Designing a minibinder for the ribonuclease P protein of Tannerella

The target is the protein component of Tannerella ribonuclease P, an enzyme that processes transfer RNA precursors.

Target sequence: MTTGETKNQLPKRERLYLKRDLERLFASGQSFIAYPLRVVYCSEPATDRAPGVAILASAPKRRVRHAVDRNRIKRLIREAYRTRKTPLTERCALHGRYLHIGFMYVGNDLPTHAAIEKAMHKAVSQILQKTT

The site spans a helix carrying Leu22, Glu23 and Phe26, strands bearing Val40, Leu56 and Met104, and a positively charged stretch from Lys61 to Lys74. All structures and binding effects here are computed, not measured.

The 94-residue starting binder: MEIKEFKTYSEAADYLKEMKKEVKESKKPKKALVTLGVKGGYFEINVELGAPDEDDEDAPYEKIMMQFVDDDGEKAPNEMEFSADELIELFENQ

Each trial mutates the baseline, the best binder so far.

1. Problem: Binder Leu90, in the second helix, rests against target Tyr17 and Leu22. What does alanine in its place do to predicted affinity? Solution: Lowers it sharply. No reliable bound arrangement emerges, probably because a methyl group cannot fill the hydrophobic space leucine occupies.

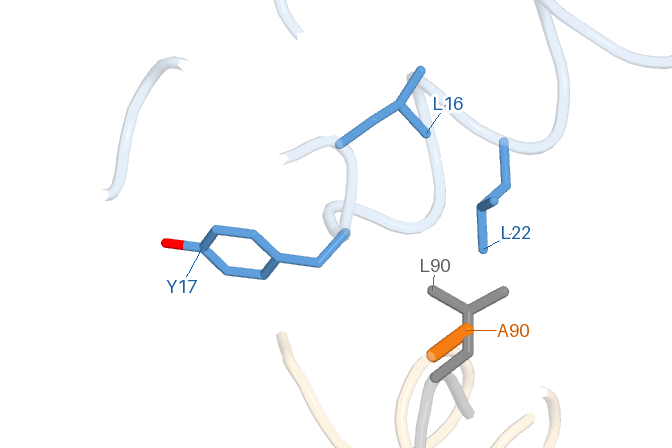
Alanine in place of Leu90 near target Tyr17 and Leu22, with old side chain gray, new orange and target residues blue. The close-ups each come from a single predicted structure, whose polar contacts are dashed; a bond that most other predictions lack is treated as absent in the text.

2. Problem: Binder Phe68, on strand four, lies against target Phe26 and Ala27. Does histidine here favour or disfavour predicted binding? Solution: Favours it, and His68 joins the baseline. It touches the same residues, so contacts leave the gain unexplained; a smaller, more polar ring may suit this spot.

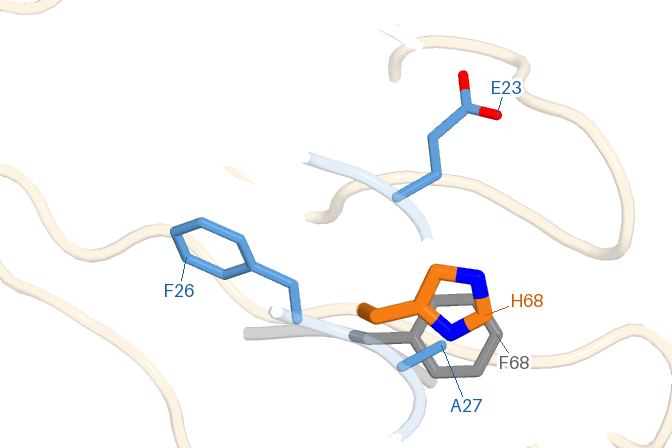
Histidine in place of Phe68, beside target Phe26 and Ala27.

3. Problem: Binder Tyr9, in the first helix, touches target Lys19 and hydrogen-bonds to Glu23, while binder Leu90 meets target Tyr17 and Leu22. Is a variant with glutamine at both positions predicted to bind more strongly? Solution: No, far more weakly. Gln9 loses the hydrogen bond, and Gln90 shifts to target Leu16. A polar amide at 90 plausibly suits the hydrophobic patch poorly, though either mutation could contribute.

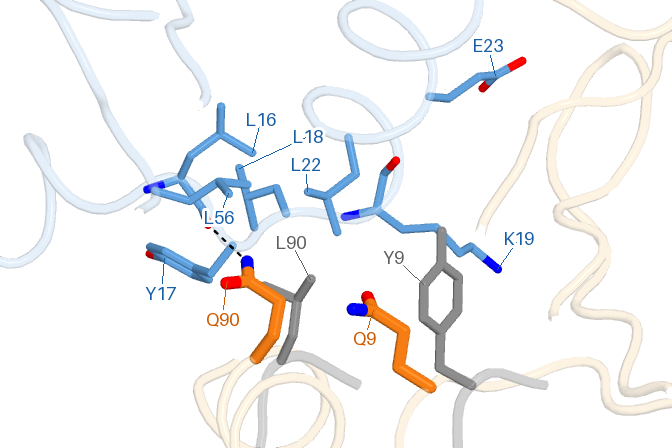
Glutamine in place of Tyr9 and Leu90, near target Tyr17, Lys19, Leu22 and Glu23.

4. Problem: Binder Lys63 lies against target Arg62. Binder Glu81 salt-bridges to that arginine, touches target Pro60 and makes a backbone hydrogen bond to Ser58. Is predicted binding lost with tyrosine in place of Lys63 and leucine in place of Glu81? Solution: Yes, it declines steeply, with no dependable placement of the binder. Leucine cannot form the salt bridge, which may contribute.

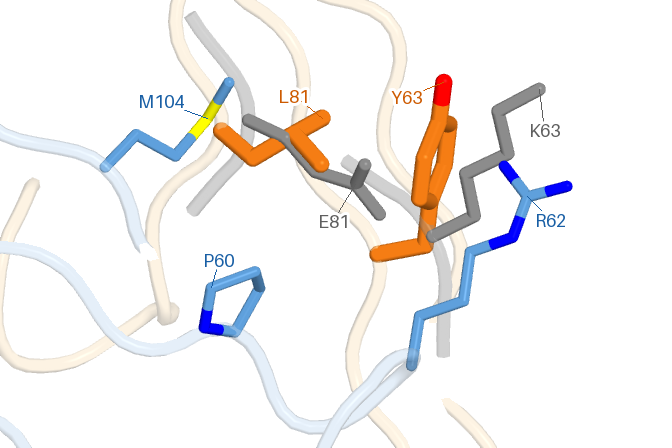
Tyrosine in place of Lys63 and leucine in place of Glu81, near target Pro60 and Arg62.

5. Problem: Binder Met80, on strand five, nestles among target Phe26, Val40, Leu56, Gly102 and Met104; binder Lys63 touches target Arg62. What is the predicted effect of histidine in place of Met80 with aspartate in place of Lys63? Solution: Very unfavourable, and the complex becomes uncertain. Aspartate ought to complement arginine, so suspicion falls on burying polar histidine in a greasy pocket.

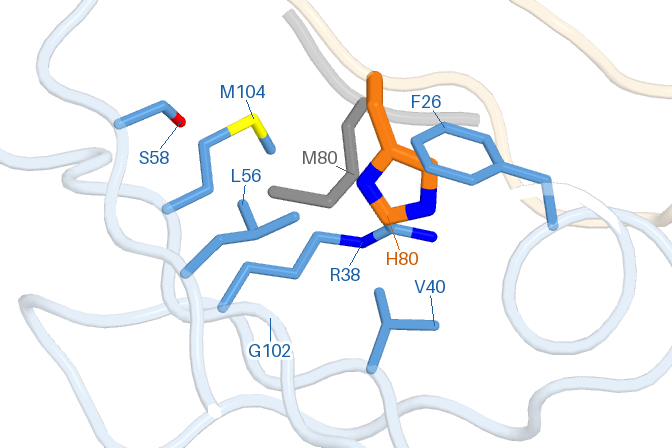
Histidine in place of Met80, overlaid on the earlier pose, among target Phe26, Val40, Leu56 and Met104.

6. Problem: Binder Glu62 touches target Lys61 and pairs backbones with Arg62. Binder Met66 contacts target Phe26, and binder Leu90 meets target Tyr17 and Leu22. What do glutamine in place of Glu62, leucine in place of Met66 and aspartate in place of Leu90 do to predicted affinity? Solution: They lower it greatly, leaving no convincing complex. A charge on the hydrophobic patch at 90 is a likely cause, though not isolated.

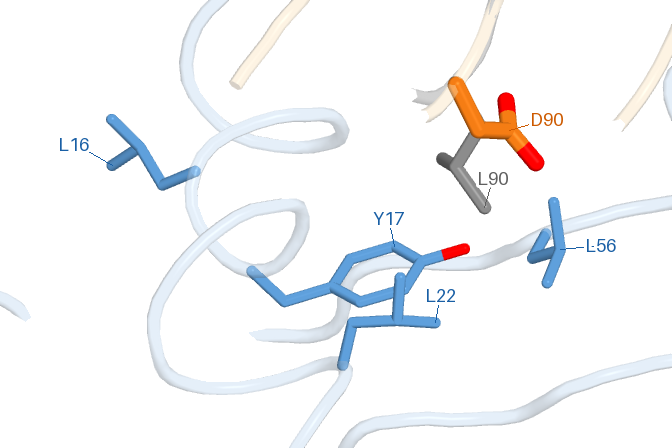
Aspartate in place of Leu90, near target Tyr17 and Leu22.

7. Problem: Binder Asp56, in a loop, salt-bridges to target Arg65. Binder Glu86, in the second helix, salt-bridges to target Lys74 and hydrogen-bonds to the Ala59 backbone. Do serine in place of Asp56 and methionine in place of Glu86 favour or disfavour predicted binding? Solution: They strongly disfavour it. Ser56 makes no lasting contact, and Met86 settles against target Leu56 and Ser58. That packing apparently cannot replace the lost salt bridges and hydrogen bond.

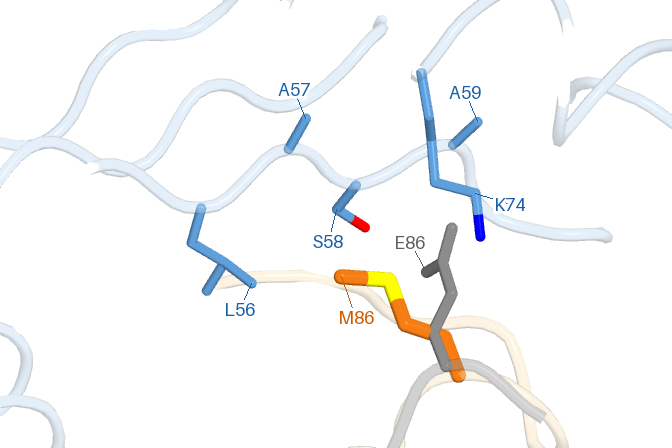
Methionine in place of Glu86, near target Leu56, Ser58, Ala59 and Lys74.

8. Problem: Binder Glu81 and Glu86 pair with target Arg62 and Lys74, respectively. With lysine in place of Glu81 and aspartate in place of Glu86, is the binder predicted to be stronger? Solution: No, much weaker. Lys81 loses the salt bridge, while Asp86 keeps its own but drops the contacts with target Ser58 and Ala59. Both charge reversal and shorter reach could matter.

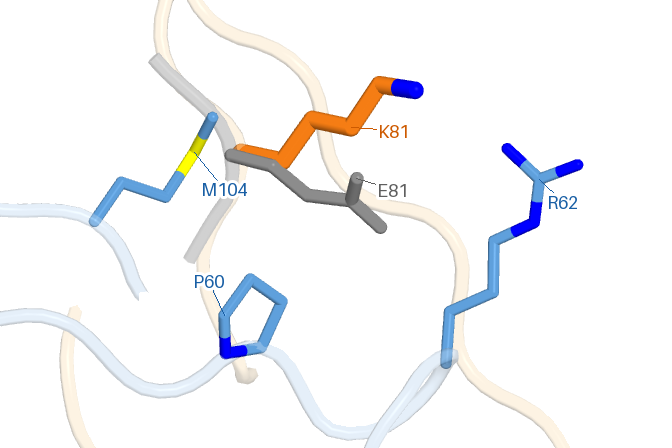
Lysine in place of Glu81, near target Pro60, Arg62 and Met104.

9. Problem: In the binder's loops, Pro60 grazes target Lys61, while Asn78 touches target Val40 and hydrogen-bonds to the backbone of Leu25, Phe26 and Gly29. Is predicted binding lost with alanine in place of both? Solution: No, it improves, and both alanines enter the baseline. Ala60 still only brushes the target. Ala78 gives up the hydrogen bonds but packs against target Phe26, Gly29 and Val40, and binder Phe82 reaches target Leu56. A small nonpolar group may fit better at 78, though the credit cannot be divided.

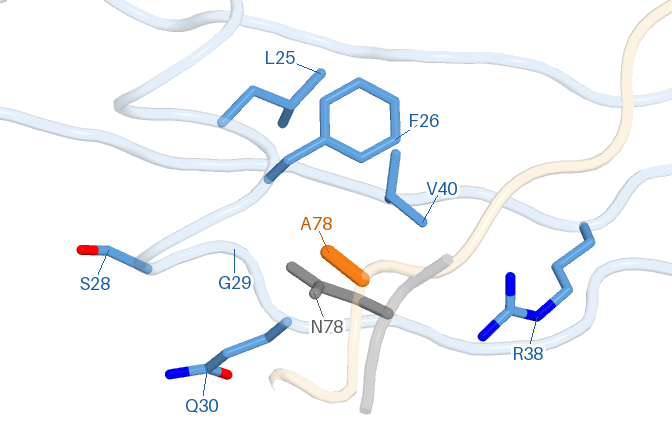
Alanine in place of Asn78, near target Phe26, Gly29 and Val40.

10. Problem: Binder Tyr9 contacts target Lys19 and Glu23, and the binder's loop residue Ala76 touches target Ala27. How do arginine in place of Tyr9 and serine in place of Ala76 affect predicted binding? Solution: It is essentially unaltered, so the baseline stays. Arg9 and Ser76 hydrogen-bond to the backbone of target Tyr17 and Phe26, respectively. However, the bond to target Glu23 disappears, as do hydrogen bonds from binder Gln94, perhaps cancelling any gain.

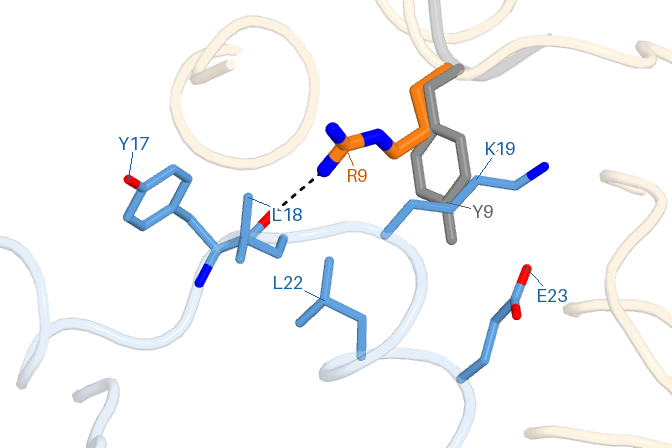
Arginine in place of Tyr9, near target Tyr17, Lys19 and Glu23.

11. Problem: Binder Asn93, near the chain's end, scarcely reaches target Tyr17. What does glutamate in its place do to predicted affinity? Solution: Leaves it about unchanged, and Asn93 stays. Glu93 touches target Tyr17 and salt-bridges to Arg15, but a peripheral ion pair may gain little over contact with water.

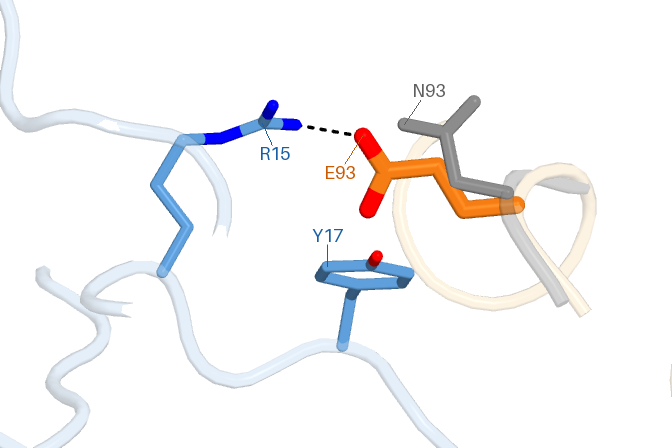
Glutamate in place of Asn93, beside target Arg15 and Tyr17.

12. Problem: In the binder's loops, Lys39 skims target Glu23, while Pro77 and Glu79 make backbone hydrogen bonds to target Arg38. Do proline in place of Lys39, lysine in place of Pro77 and tryptophan in place of Glu79 favour or disfavour predicted binding? Solution: They favour it, and all are carried forward. Pro39 remains marginal, Lys77 adds a backbone hydrogen bond to target Ser31, and Trp79 lies against target Arg38 and Met104. The broad ring and extra bond plausibly help, even as the binder's Asp56 loses its salt bridge, but no mutation is tested alone.

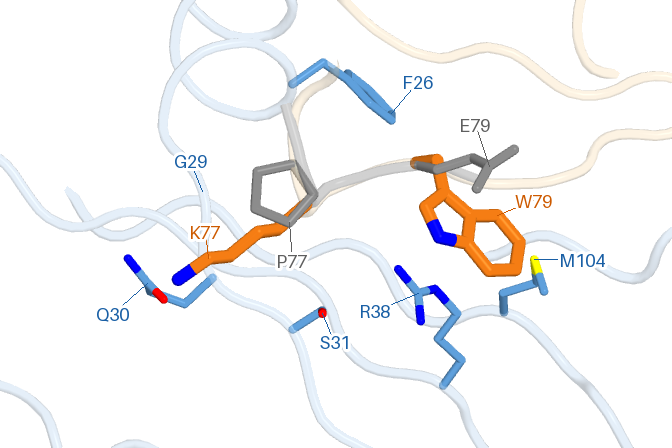
Lysine in place of Pro77 and tryptophan in place of Glu79, near target Ser31, Arg38 and Met104.

13. Problem: Binder Lys63 touches target Arg62, binder Ala78 meets target Phe26, Gly29 and Val40, and binder Met80 fills the neighbouring pocket. Do tyrosine in place of Lys63, asparagine in place of Ala78 and tryptophan in place of Met80 make a stronger predicted binder? Solution: No, a far weaker one. Tyr63 still meets target Arg62, and Asn78 trades packing for a hydrogen bond. Trp80 misses target Leu56 and Gly102, suggesting it is too bulky to seat fully.

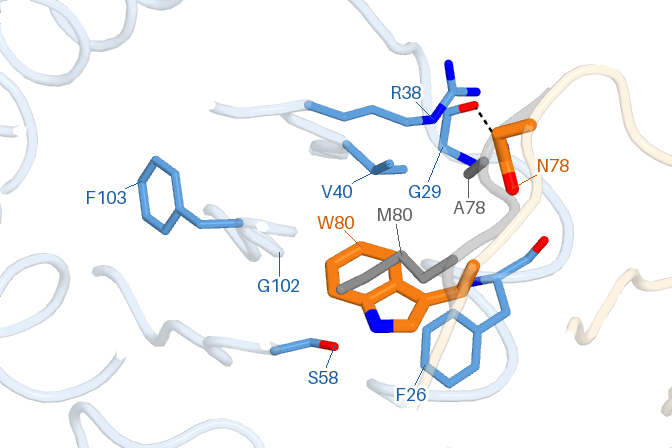
Tryptophan in place of Met80 and asparagine in place of Ala78, near target Phe26, Gly29 and Val40.

14. Problem: Binder Asn93 makes only glancing contact with target Tyr17. Is predicted binding lost with aspartate in its place? Solution: No, it is roughly preserved, and the baseline stands. Asp93 leans on target Tyr17, but as with glutamate, this edge position seems to matter little.

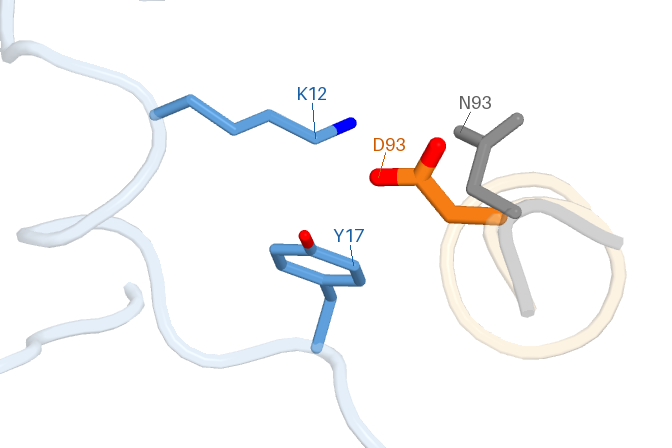
Aspartate in place of Asn93, near target Lys12 and Tyr17.

15. Problem: Binder Met66 touches target Phe26, binder Ser83 brushes target Ala59 through Lys61 and Arg70, and binder Glu86 bonds to target Ser58, Ala59 and Lys74. What is the predicted effect of phenylalanine in place of Met66, valine in place of Ser83 and glutamine in place of Glu86? Solution: Binding suffers badly, and no credible docking remains. Neutral glutamine cannot salt-bridge to target Lys74, though the other mutations may also hurt.

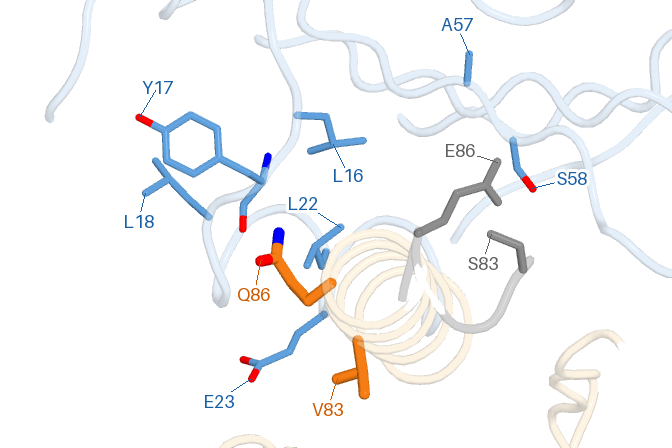
Glutamine in place of Glu86 and valine in place of Ser83, overlaid on the earlier pose, with target Tyr17, Leu22 and Ser58.

16. Problem: Binder Tyr9 contacts target Lys19 and Glu23; binder Leu90 contacts target Tyr17 and Leu22. What do tryptophan in place of Tyr9 and methionine in place of Leu90 do to predicted affinity? Solution: They leave it much the same, and neither is kept. Trp9 spreads over target Lys19, Leu22 and Glu23, while Met90 retains Leu22. Keeping this patch under sizeable hydrophobic groups is probably enough.

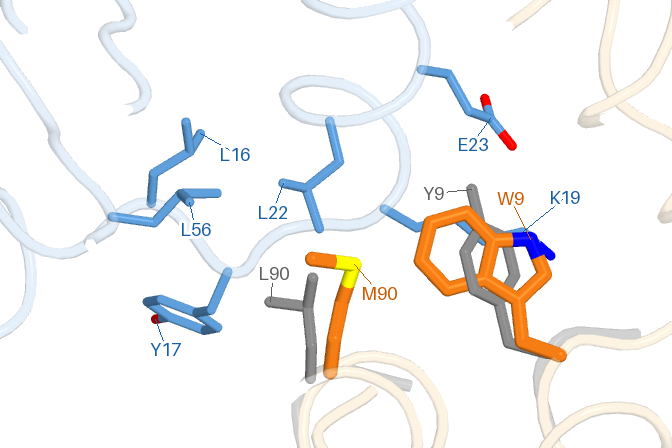
Tryptophan in place of Tyr9 and methionine in place of Leu90, near target Lys19, Leu22 and Glu23.

17. Problem: Binder His68 and Ala78 both touch target Phe26, and binder Ser83 grazes target Arg70. Do tyrosine in place of His68, asparagine in place of Ala78 and aspartate in place of Ser83 favour or disfavour predicted binding? Solution: They disfavour it. Asp83 gains a salt bridge to target Arg70, Asn78 bonds to the target's Leu25 backbone, and Tyr68 keeps histidine's contacts, but binder Lys77 loses its bond to target Ser31. The larger residues at 68 and 78 may undo earlier gains.

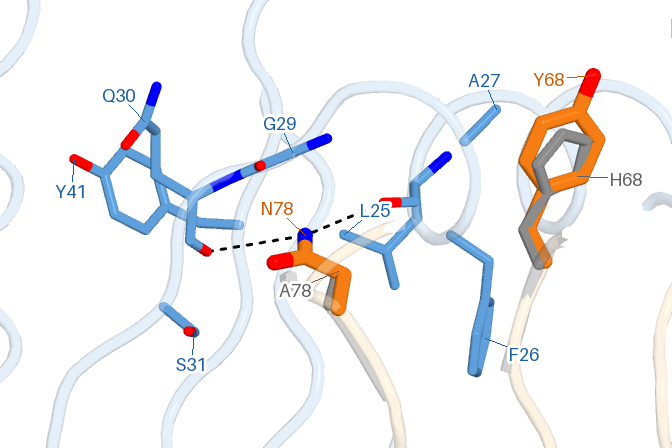
Tyrosine in place of His68 and asparagine in place of Ala78, near target Leu25, Phe26 and Ala27.

18. Problem: Binder Phe43, on strand three, rests on target Glu23 and Phe26. Is a variant with histidine here predicted to be stronger? Solution: No, about equivalent, so Phe43 stays. His43 keeps the same partners, suggesting either flat ring serves.

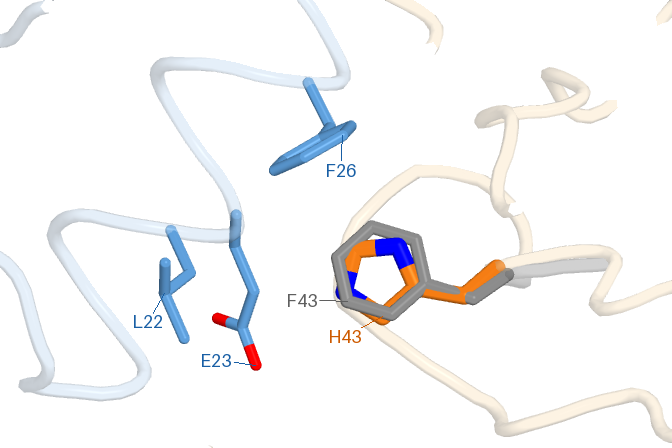
Histidine in place of Phe43, beside target Glu23 and Phe26.

The best design comes from trial 12 and carries Pro39, Ala60, His68, Lys77, Ala78 and Trp79. It is predicted to bind far better than the start, with a confidently modelled interface.

Final sequence: MEIKEFKTYSEAADYLKEMKKEVKESKKPKKALVTLGVPGGYFEINVELGAPDEDDEDAAYEKIMMQHVDDDGEKAKAWMEFSADELIELFENQ

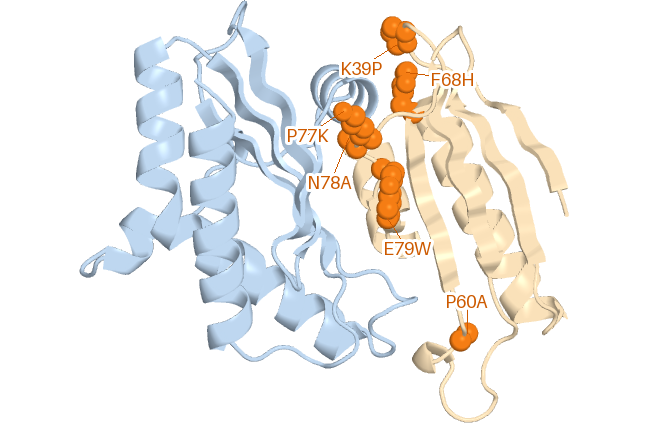
The final complex, with the target pale blue, the binder pale orange and side chains differing from the start as orange spheres.

For this target, the predictions favour hydrophobic anchors flanked by acidic side chains. Binder position 90 wants a sizeable nonpolar residue against target Leu22, such as leucine or perhaps methionine. Flexible Met80 suits the pocket formed by target Phe26, Val40, Leu56 and Met104. Binder Glu81 and Glu86 complement target Arg62 and Lys74. The evidence for 80, 81 and 86 comes only from combined mutations.

Around target Phe26, the predictions favour histidine at binder position 68 and accept either phenylalanine or histidine at 43. Small Ala78, with Lys77 and Trp79 along target Arg38, belongs to the favoured combinations. Binder positions 9 and 93 appear more forgiving.

The predictions argue against small or polar residues at 90, histidine or tryptophan at 80, and neutralising, reversing or shortening the glutamates at 81 and 86. Extra salt bridges at the rim bring no evident gain.